A minibinder against the response regulatory domain of histidine kinase M

The target was the response regulatory domain of hybrid signal transduction histidine kinase M from Dictyostelium discoideum. The site comprised a helical stretch from Val10 to His22, the adjacent Asn8, and a second patch made of Ala86 and residues Lys107 to Ala112.

Target sequence: NILLVEDNLVNAKIAMTVLRKHNFRVELSKNGQLAMERIKQSHSSFDLILMDIHMPVMDGITCSKLTRKFETEHGLKHLPIIALTADATTGHKNLCLEAGCNEFMSKPLDYALLISLLKKLV

Starting binder, 94 residues: SKEEAIKFADKAIERIDEAIEEVKNELPDLALQFKVLKNFVKYMKPQGLALELKQDLINILGLDIPDLTIDDFDQTLKDMIKEGREEKERRKNQ

Predicted complex (target, then binder):
Amino acid sequence: NILLVEDNLVNAKIAMTVLRKHNFRVELSKNGQLAMERIKQSHSSFDLILMDIHMPVMDGITCSKLTRKFETEHGLKHLPIIALTADATTGHKNLCLEAGCNEFMSKPLDYALLISLLKKLV
Amino acid sequence: SKEEAIKFADKAIERIDEAIEEVKNELPDLALQFKVLKNFVKYMKPQGLALELKQDLINILGLDIPDLTIDDFDQTLKDMIKEGREEKERRKNQ
Repeated sequence: NILLVEDNLVNAKIAMTVLRKHNFRVELSKNGQLAMERIKQSHSSFDLILMDIHMPVMDGITCSKLTRKFETEHGLKHLPIIALTADATTGHKNLCLEAGCNEFMSKPLDYALLISLLKKLV
Repeated sequence: SKEEAIKFADKAIERIDEAIEEVKNELPDLALQFKVLKNFVKYMKPQGLALELKQDLINILGLDIPDLTIDDFDQTLKDMIKEGREEKERRKNQ
């Protein structure tokens, strides 16, 4: 079961369509604040988070940091977080890693590569 | 037919490329969204999924039509550009 955090509805629907064709169960949160609410409600129901970094309301770096804080405070395992970003600079990758992201993928997504990575992590 | 589905996919990619070129400097976020859509169409073509492409696009794009022609797809891209331009104008006036 995957939590997809993506504010663009078309991009979200595309990702969900691809994931579902490969038998992944996927749930959408449209921003980081909604994602945090769902994580706090049902952390154990998710196996992995696909985290769009650049979002309004709460960006993915902030959401990742808060997720890790929540997990530490409650003694929970760290859910794998794959950061999705258009900014592939080394400095940006380091910010994602420091926020607790496990993997990094550049946009526009290569869906075959995404599926391959997901099958390896879950 | 599979051949017709692949022909549709090829034409869709061409129309998406034209849309990207039209907006790449003006609406870079929309251009990126079109690149994502293009990657989806390209993903569906060689996976033996070409027959499912039209229905998936109808669902993804929220269209209320029973079949997706290339003309319908082209109009959908034009509508997305129009909406992107209107949204950009709204943000400038805030």

All structures and outcomes here were computed, and none was measured in an assay. Each round was compared with the baseline, the best design up to that point. Mutations were always in the binder, which faced the target with its second and third helices.

Round 1, Gln33→Thr, made no appreciable difference in silico and was not kept. The shorter side chain still packed against target Val10 but lost the hydrogen bond to target Asn8, suggesting that this bond was dispensable here.

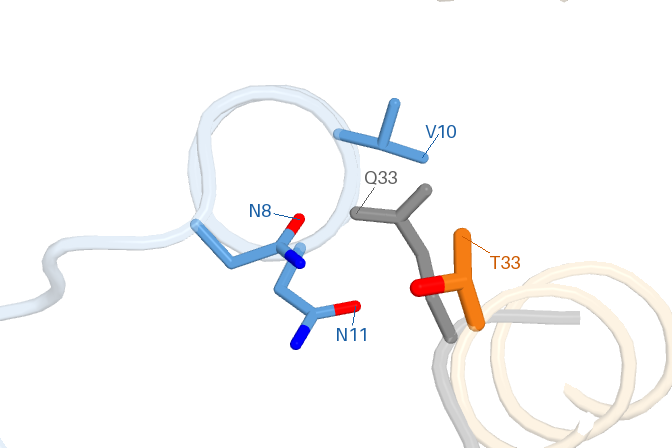
Gln33→Thr beside target Asn8, Val10 and Asn11, with the old side chain gray, the new one orange and target residues blue. Throughout, dashed lines are the polar contacts of just the one model drawn; a bond that most other predictions lack is treated as absent in the text.

Round 2, Val36→Gln/Asn39→Leu/Glu52→His, was predicted to bind more tightly and became the baseline. On helix 2, Val36 had rested against target Asn11 and Pro108. The longer, polar Gln36 kept the Pro108 contact and hydrogen-bonded to the target's Leu109 backbone and Tyr111. Leu39 gave up its own bond to that backbone and lay against Pro108, while His52, on helix 3, lost a salt bridge to target Lys21. The glutamine's bonds may have outweighed these losses, though the mutations were not separated.

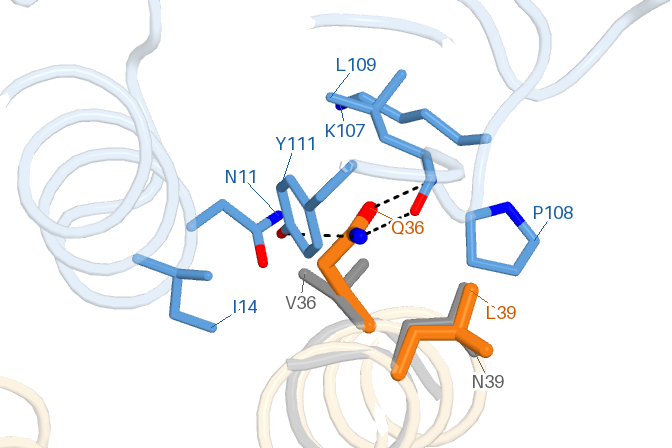
Val36→Gln and Asn39→Leu near target Asn11, Pro108, Leu109 and Tyr111.

In round 3, Lys35→Glu/Gln36→Glu/Ile60→Met was computed to be strongly unfavorable. The binder could not be placed reliably, so its new contacts were unknown. Lys35 and Gln36 had both bordered target Pro108, and Ile60, on helix 3, had packed against target Lys13 and Ile14. Changing both patches at once left the cause unclear.

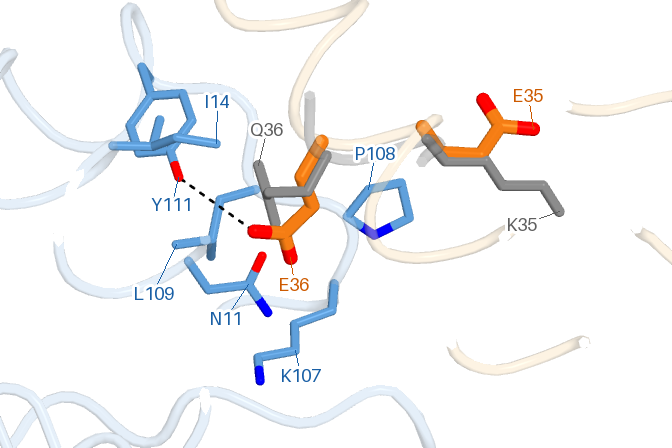
Gln36→Glu and Lys35→Glu near target Lys107, Pro108, Leu109 and Tyr111.

Asp56→Asn/Ile60→Gln/Leu61→Phe, in round 4, fell far short of the baseline in silico and gave no dependable pose. It removed the charge that had paired with target Lys21, put a polar group where Ile60 had met target Ile14, and enlarged the residue beside target Val10. Any of these could have contributed.

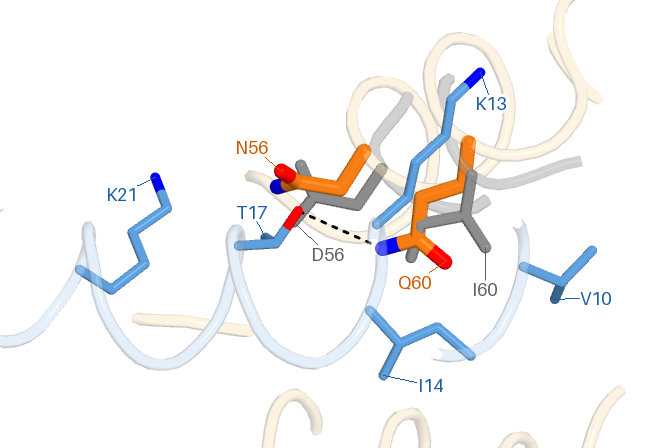
Ile60→Gln and Asp56→Asn near target Lys13, Ile14, Thr17 and Lys21.

Round 5, Leu37→Phe/Ile60→Val/Leu61→Tyr, was predicted to bind much more weakly, again with an uncertain binding mode. The original aliphatic side chains had covered target Val10, Lys13 and Ile14. Two rigid rings and a shorter residue may have fitted that surface poorly.

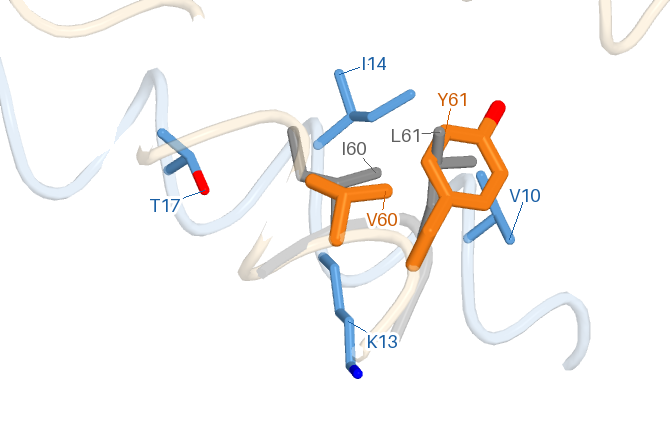
Ile60→Val and Leu61→Tyr near target Val10, Lys13 and Ile14.

Ile60→Tyr alone, in round 6, underperformed by a wide margin in silico. No trustworthy complex emerged, so this one mutation was enough to unsettle the model. The space by target Lys13 and Ile14 probably suited a compact hydrophobic group better than a large ring.

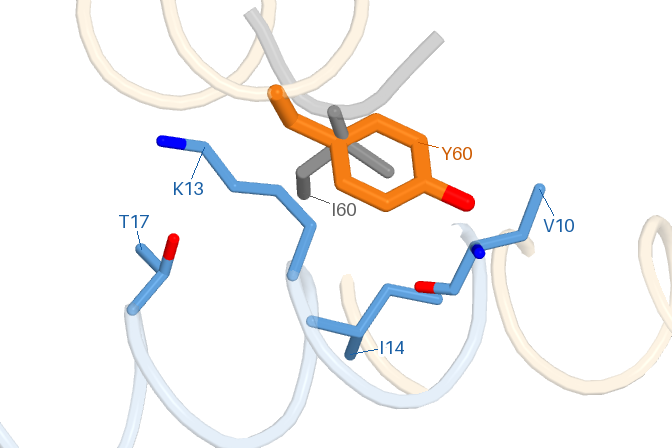
Ile60→Tyr near target Val10, Lys13, Ile14 and Thr17.

Round 7, Met44→Gly, was computed to be unfavorable. Met44, on helix 2, had packed against target Lys21, and glycine made no lasting contact. Binder Tyr43 gained packing with target His22 and Ala112, apparently too little to compensate. Glycine's flexibility may also have destabilized the helix.

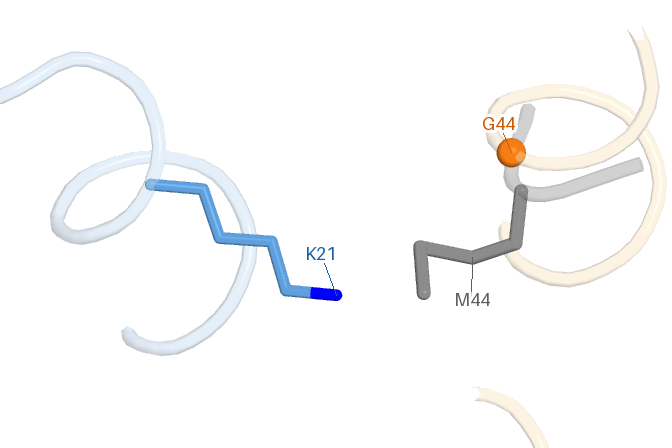
Met44→Gly beside target Lys21.

For Leu32→Ile/Phe40→Met/Ile60→Val, in round 8, predicted binding was far weaker. Ile32 lost touch with target Lys107 and Pro108. Phe40, on helix 2, had spanned target Ile14, Thr17 and Val18, whereas Met40 reached only Ile14. Val60 kept the isoleucine's partners, and binder Leu39, Tyr43 and Leu49 picked up contacts. Thinner hydrophobic coverage was a plausible cause, but no single mutation could be blamed.

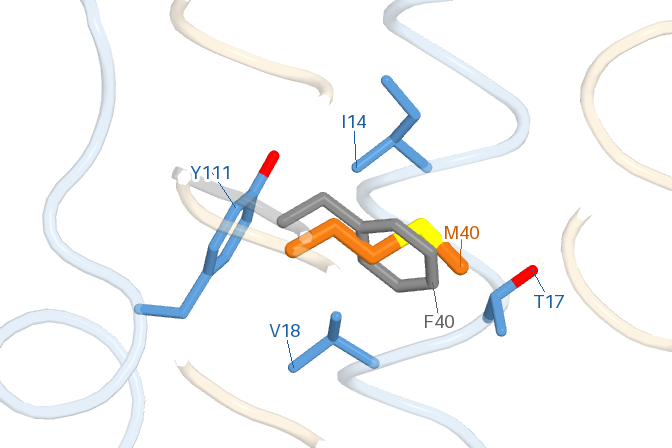
Phe40→Met near target Ile14, Thr17, Val18 and Tyr111.

Round 9, Gln33→Lys/Leu49→Gln/Asn59→Asp, underperformed in silico. Lys33 stayed against target Val10 without bonding to Asn8. On helix 3, Gln49 only grazed target Lys21, as leucine had, and Asp59 kept the backbone hydrogen bond to target Lys13. Since round 1 had lost the Asn8 bond without penalty, the contacts did not readily explain the decline.

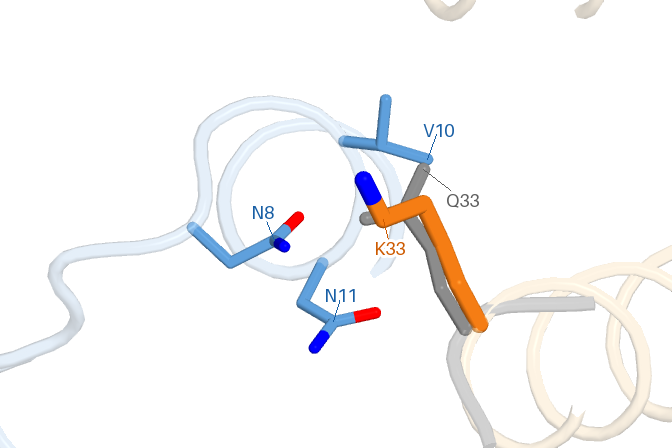
Gln33→Lys beside target Asn8, Val10 and Asn11.

In round 10, Ile60→Thr was computed to be highly unfavorable. Threonine still touched target Lys13 and Ile14, so the partners were unchanged. It is branched like isoleucine but smaller and more polar, which suggested that the extent of nonpolar surface mattered here.

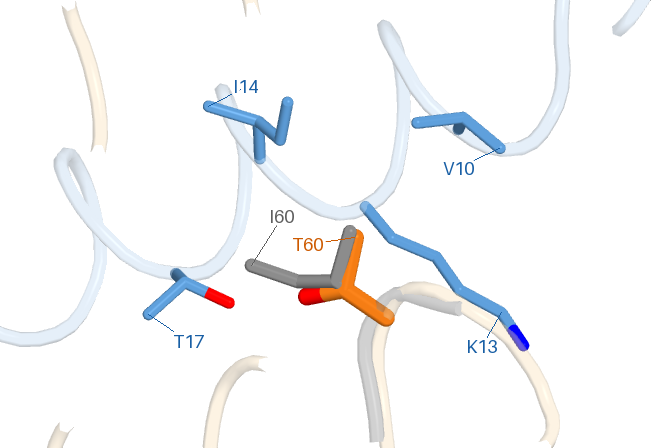
Ile60→Thr near target Lys13 and Ile14.

Round 11, Gln33→Ile/Leu39→Ser/Ile60→Pro, was predicted to bind more weakly. Ile33 packed against target Asn8 and Val10 without a hydrogen bond, Ser39 bonded to the target's Leu109 backbone, and Pro60 retained the isoleucine's partners. Binder Leu32 lost target Pro108, while Gln36 gained target Asn11. The serine's bond may have softened the loss, which was smaller than in other rounds that replaced Ile60.

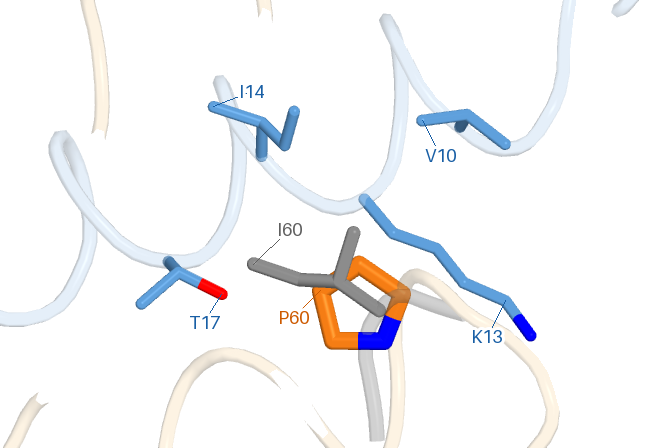
Ile60→Pro near target Val10, Lys13, Ile14 and Thr17.

Gln33→Phe/Lys35→Ile/Gln36→Lys, in round 12, underperformed badly in silico, and the binder's placement was unresolved. The replaced residues had contacted target Asn8, Val10 and the Pro108 loop. Lysine cannot accept hydrogen bonds as glutamine does and may have been repelled by target Lys107, but the other two mutations could equally have been responsible.

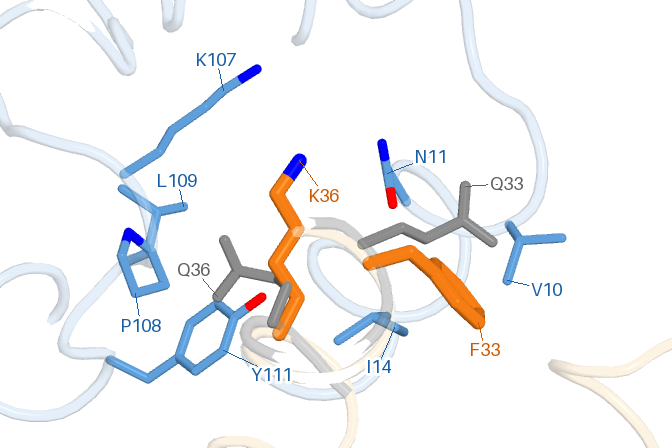
Gln36→Lys and Gln33→Phe near target Val10, Asn11, Lys107 and Leu109.

Round 13, Leu32→Met/Gln36→Glu/Asp56→Asn, was computed to be unfavorable. Met32 kept target Lys107 and Pro108, and Glu36 preserved both hydrogen bonds while losing packing on target Tyr111. Asn56 lost the salt bridge to target Lys21 and made only marginal contact with Thr17. That missing charge pair was a likely contributor.

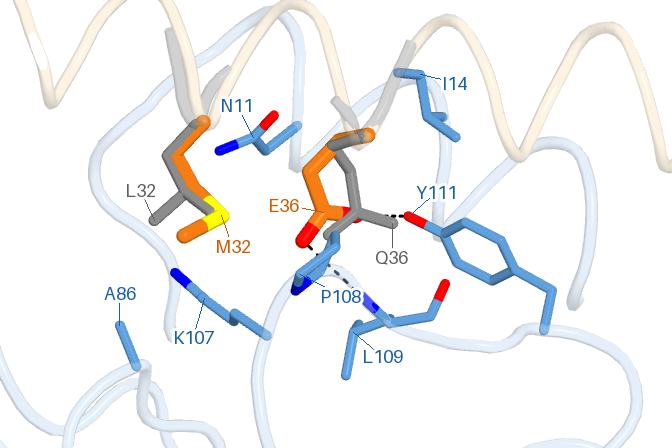
Gln36→Glu and Leu32→Met near target Lys107, Pro108, Leu109 and Tyr111.

With Phe40→Ile, in round 14, the binder was predicted to bind far more weakly and had no reliable pose. Isoleucine is also hydrophobic, but it probably lacked the reach and broad face needed to cover target Ile14, Thr17 and Val18 together, consistent with the methionine in round 8.

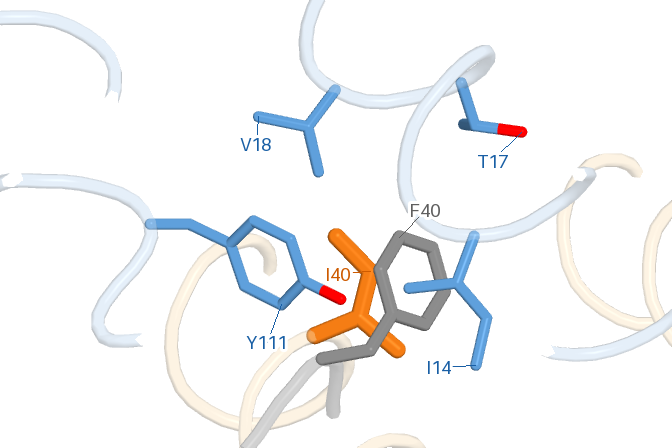
Phe40→Ile near target Ile14, Thr17 and Val18.

Round 15, Leu49→Lys, was computed to be roughly neutral and was not kept. Leucine had only brushed target Lys21 and lysine made no persistent contact, so there seemed to be little to lose.

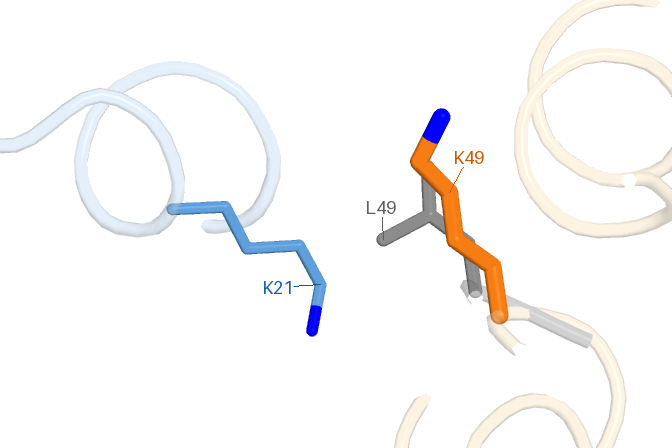
Leu49→Lys beside target Lys21.

Leu39→Asn, in round 16, outperformed the baseline in silico and replaced it. The restored asparagine traded packing on target Pro108 for a hydrogen bond to the target's Leu109 backbone and contact with Tyr111. Binder Gln36 kept its own backbone bond but shifted from Tyr111 toward target Lys107 and a hydrogen bond with Asn11. The loop's backbone apparently favored a polar partner at position 39, so round 2 had probably gained despite the leucine.

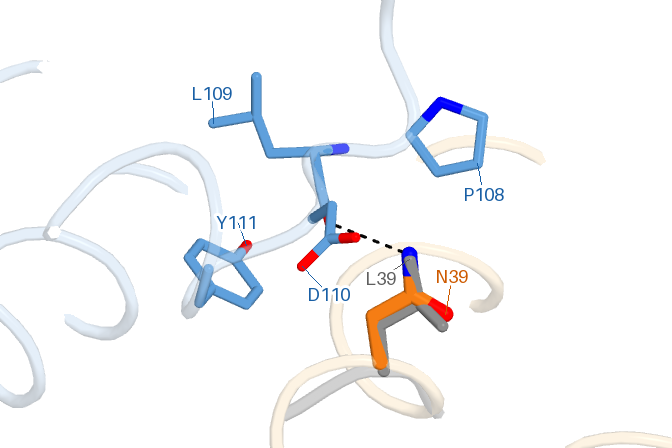
Leu39→Asn near target Pro108, Leu109, Asp110 and Tyr111.

Round 17, Gln33→Thr/His52→Glu/Asp72→Glu, was computed to be favorable and was carried forward. Unlike in round 1, Thr33 hydrogen-bonded to both target Asn8 and Asn11, while still packing on Val10. Glu52 restored the salt bridge to target Lys21, which histidine had scarcely reached. Position 72, on helix 4, stayed off the interface, and binder Gln36 lost its contact with target Lys107. The new bonds could account for the gain, but no mutation was isolated.

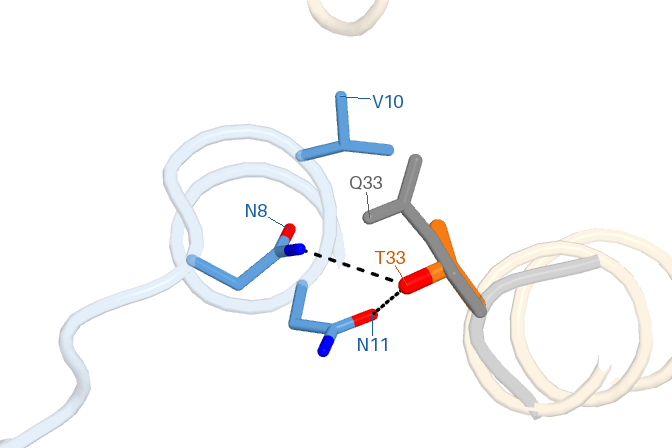
Gln33→Thr near target Asn8, Val10 and Asn11.

The round 17 design was the best overall. It had a confidently modelled interface and was predicted to bind much more tightly than the start, from which it differed only by Gln33→Thr/Val36→Gln/Asp72→Glu.

Final binder: SKEEAIKFADKAIERIDEAIEEVKNELPDLALTFKQLKNFVKYMKPQGLALELKQDLINILGLDIPDLTIDEFDQTLKDMIKEGREEKERRKNQ

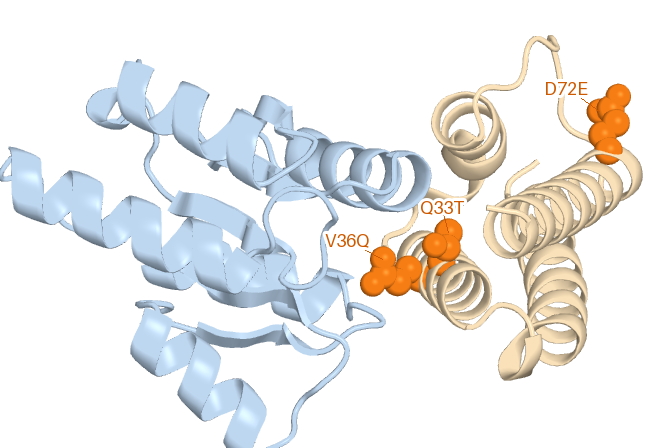
The final complex, with the target pale blue, the binder pale orange and side chains differing from the start as orange spheres.

Overall, the predictions favored a hydrophobic center with polar edges. Binder Phe40 supplied a broad ring over target Ile14, Thr17 and Val18, and Ile60 a compact nonpolar group against Lys13 and Ile14. Leu37 and Tyr43 flanked them, and Leu32 and Lys35 lay against target Pro108. The target's Asn8, Asn11 and Leu109 backbone appeared to suit neutral hydrogen-bonding residues, here Thr33, Gln36 and Asn39. Target Lys21 was best served by packing from Met44 and negative charges at binder positions 52 and 56.

The predictions argued against shrinking Phe40, making position 60 polar or aromatic, and placing glycine at 44 or leucine at 39. Charged residues at 36 and a neutral one at 56 also fared poorly, though only in combination with other mutations.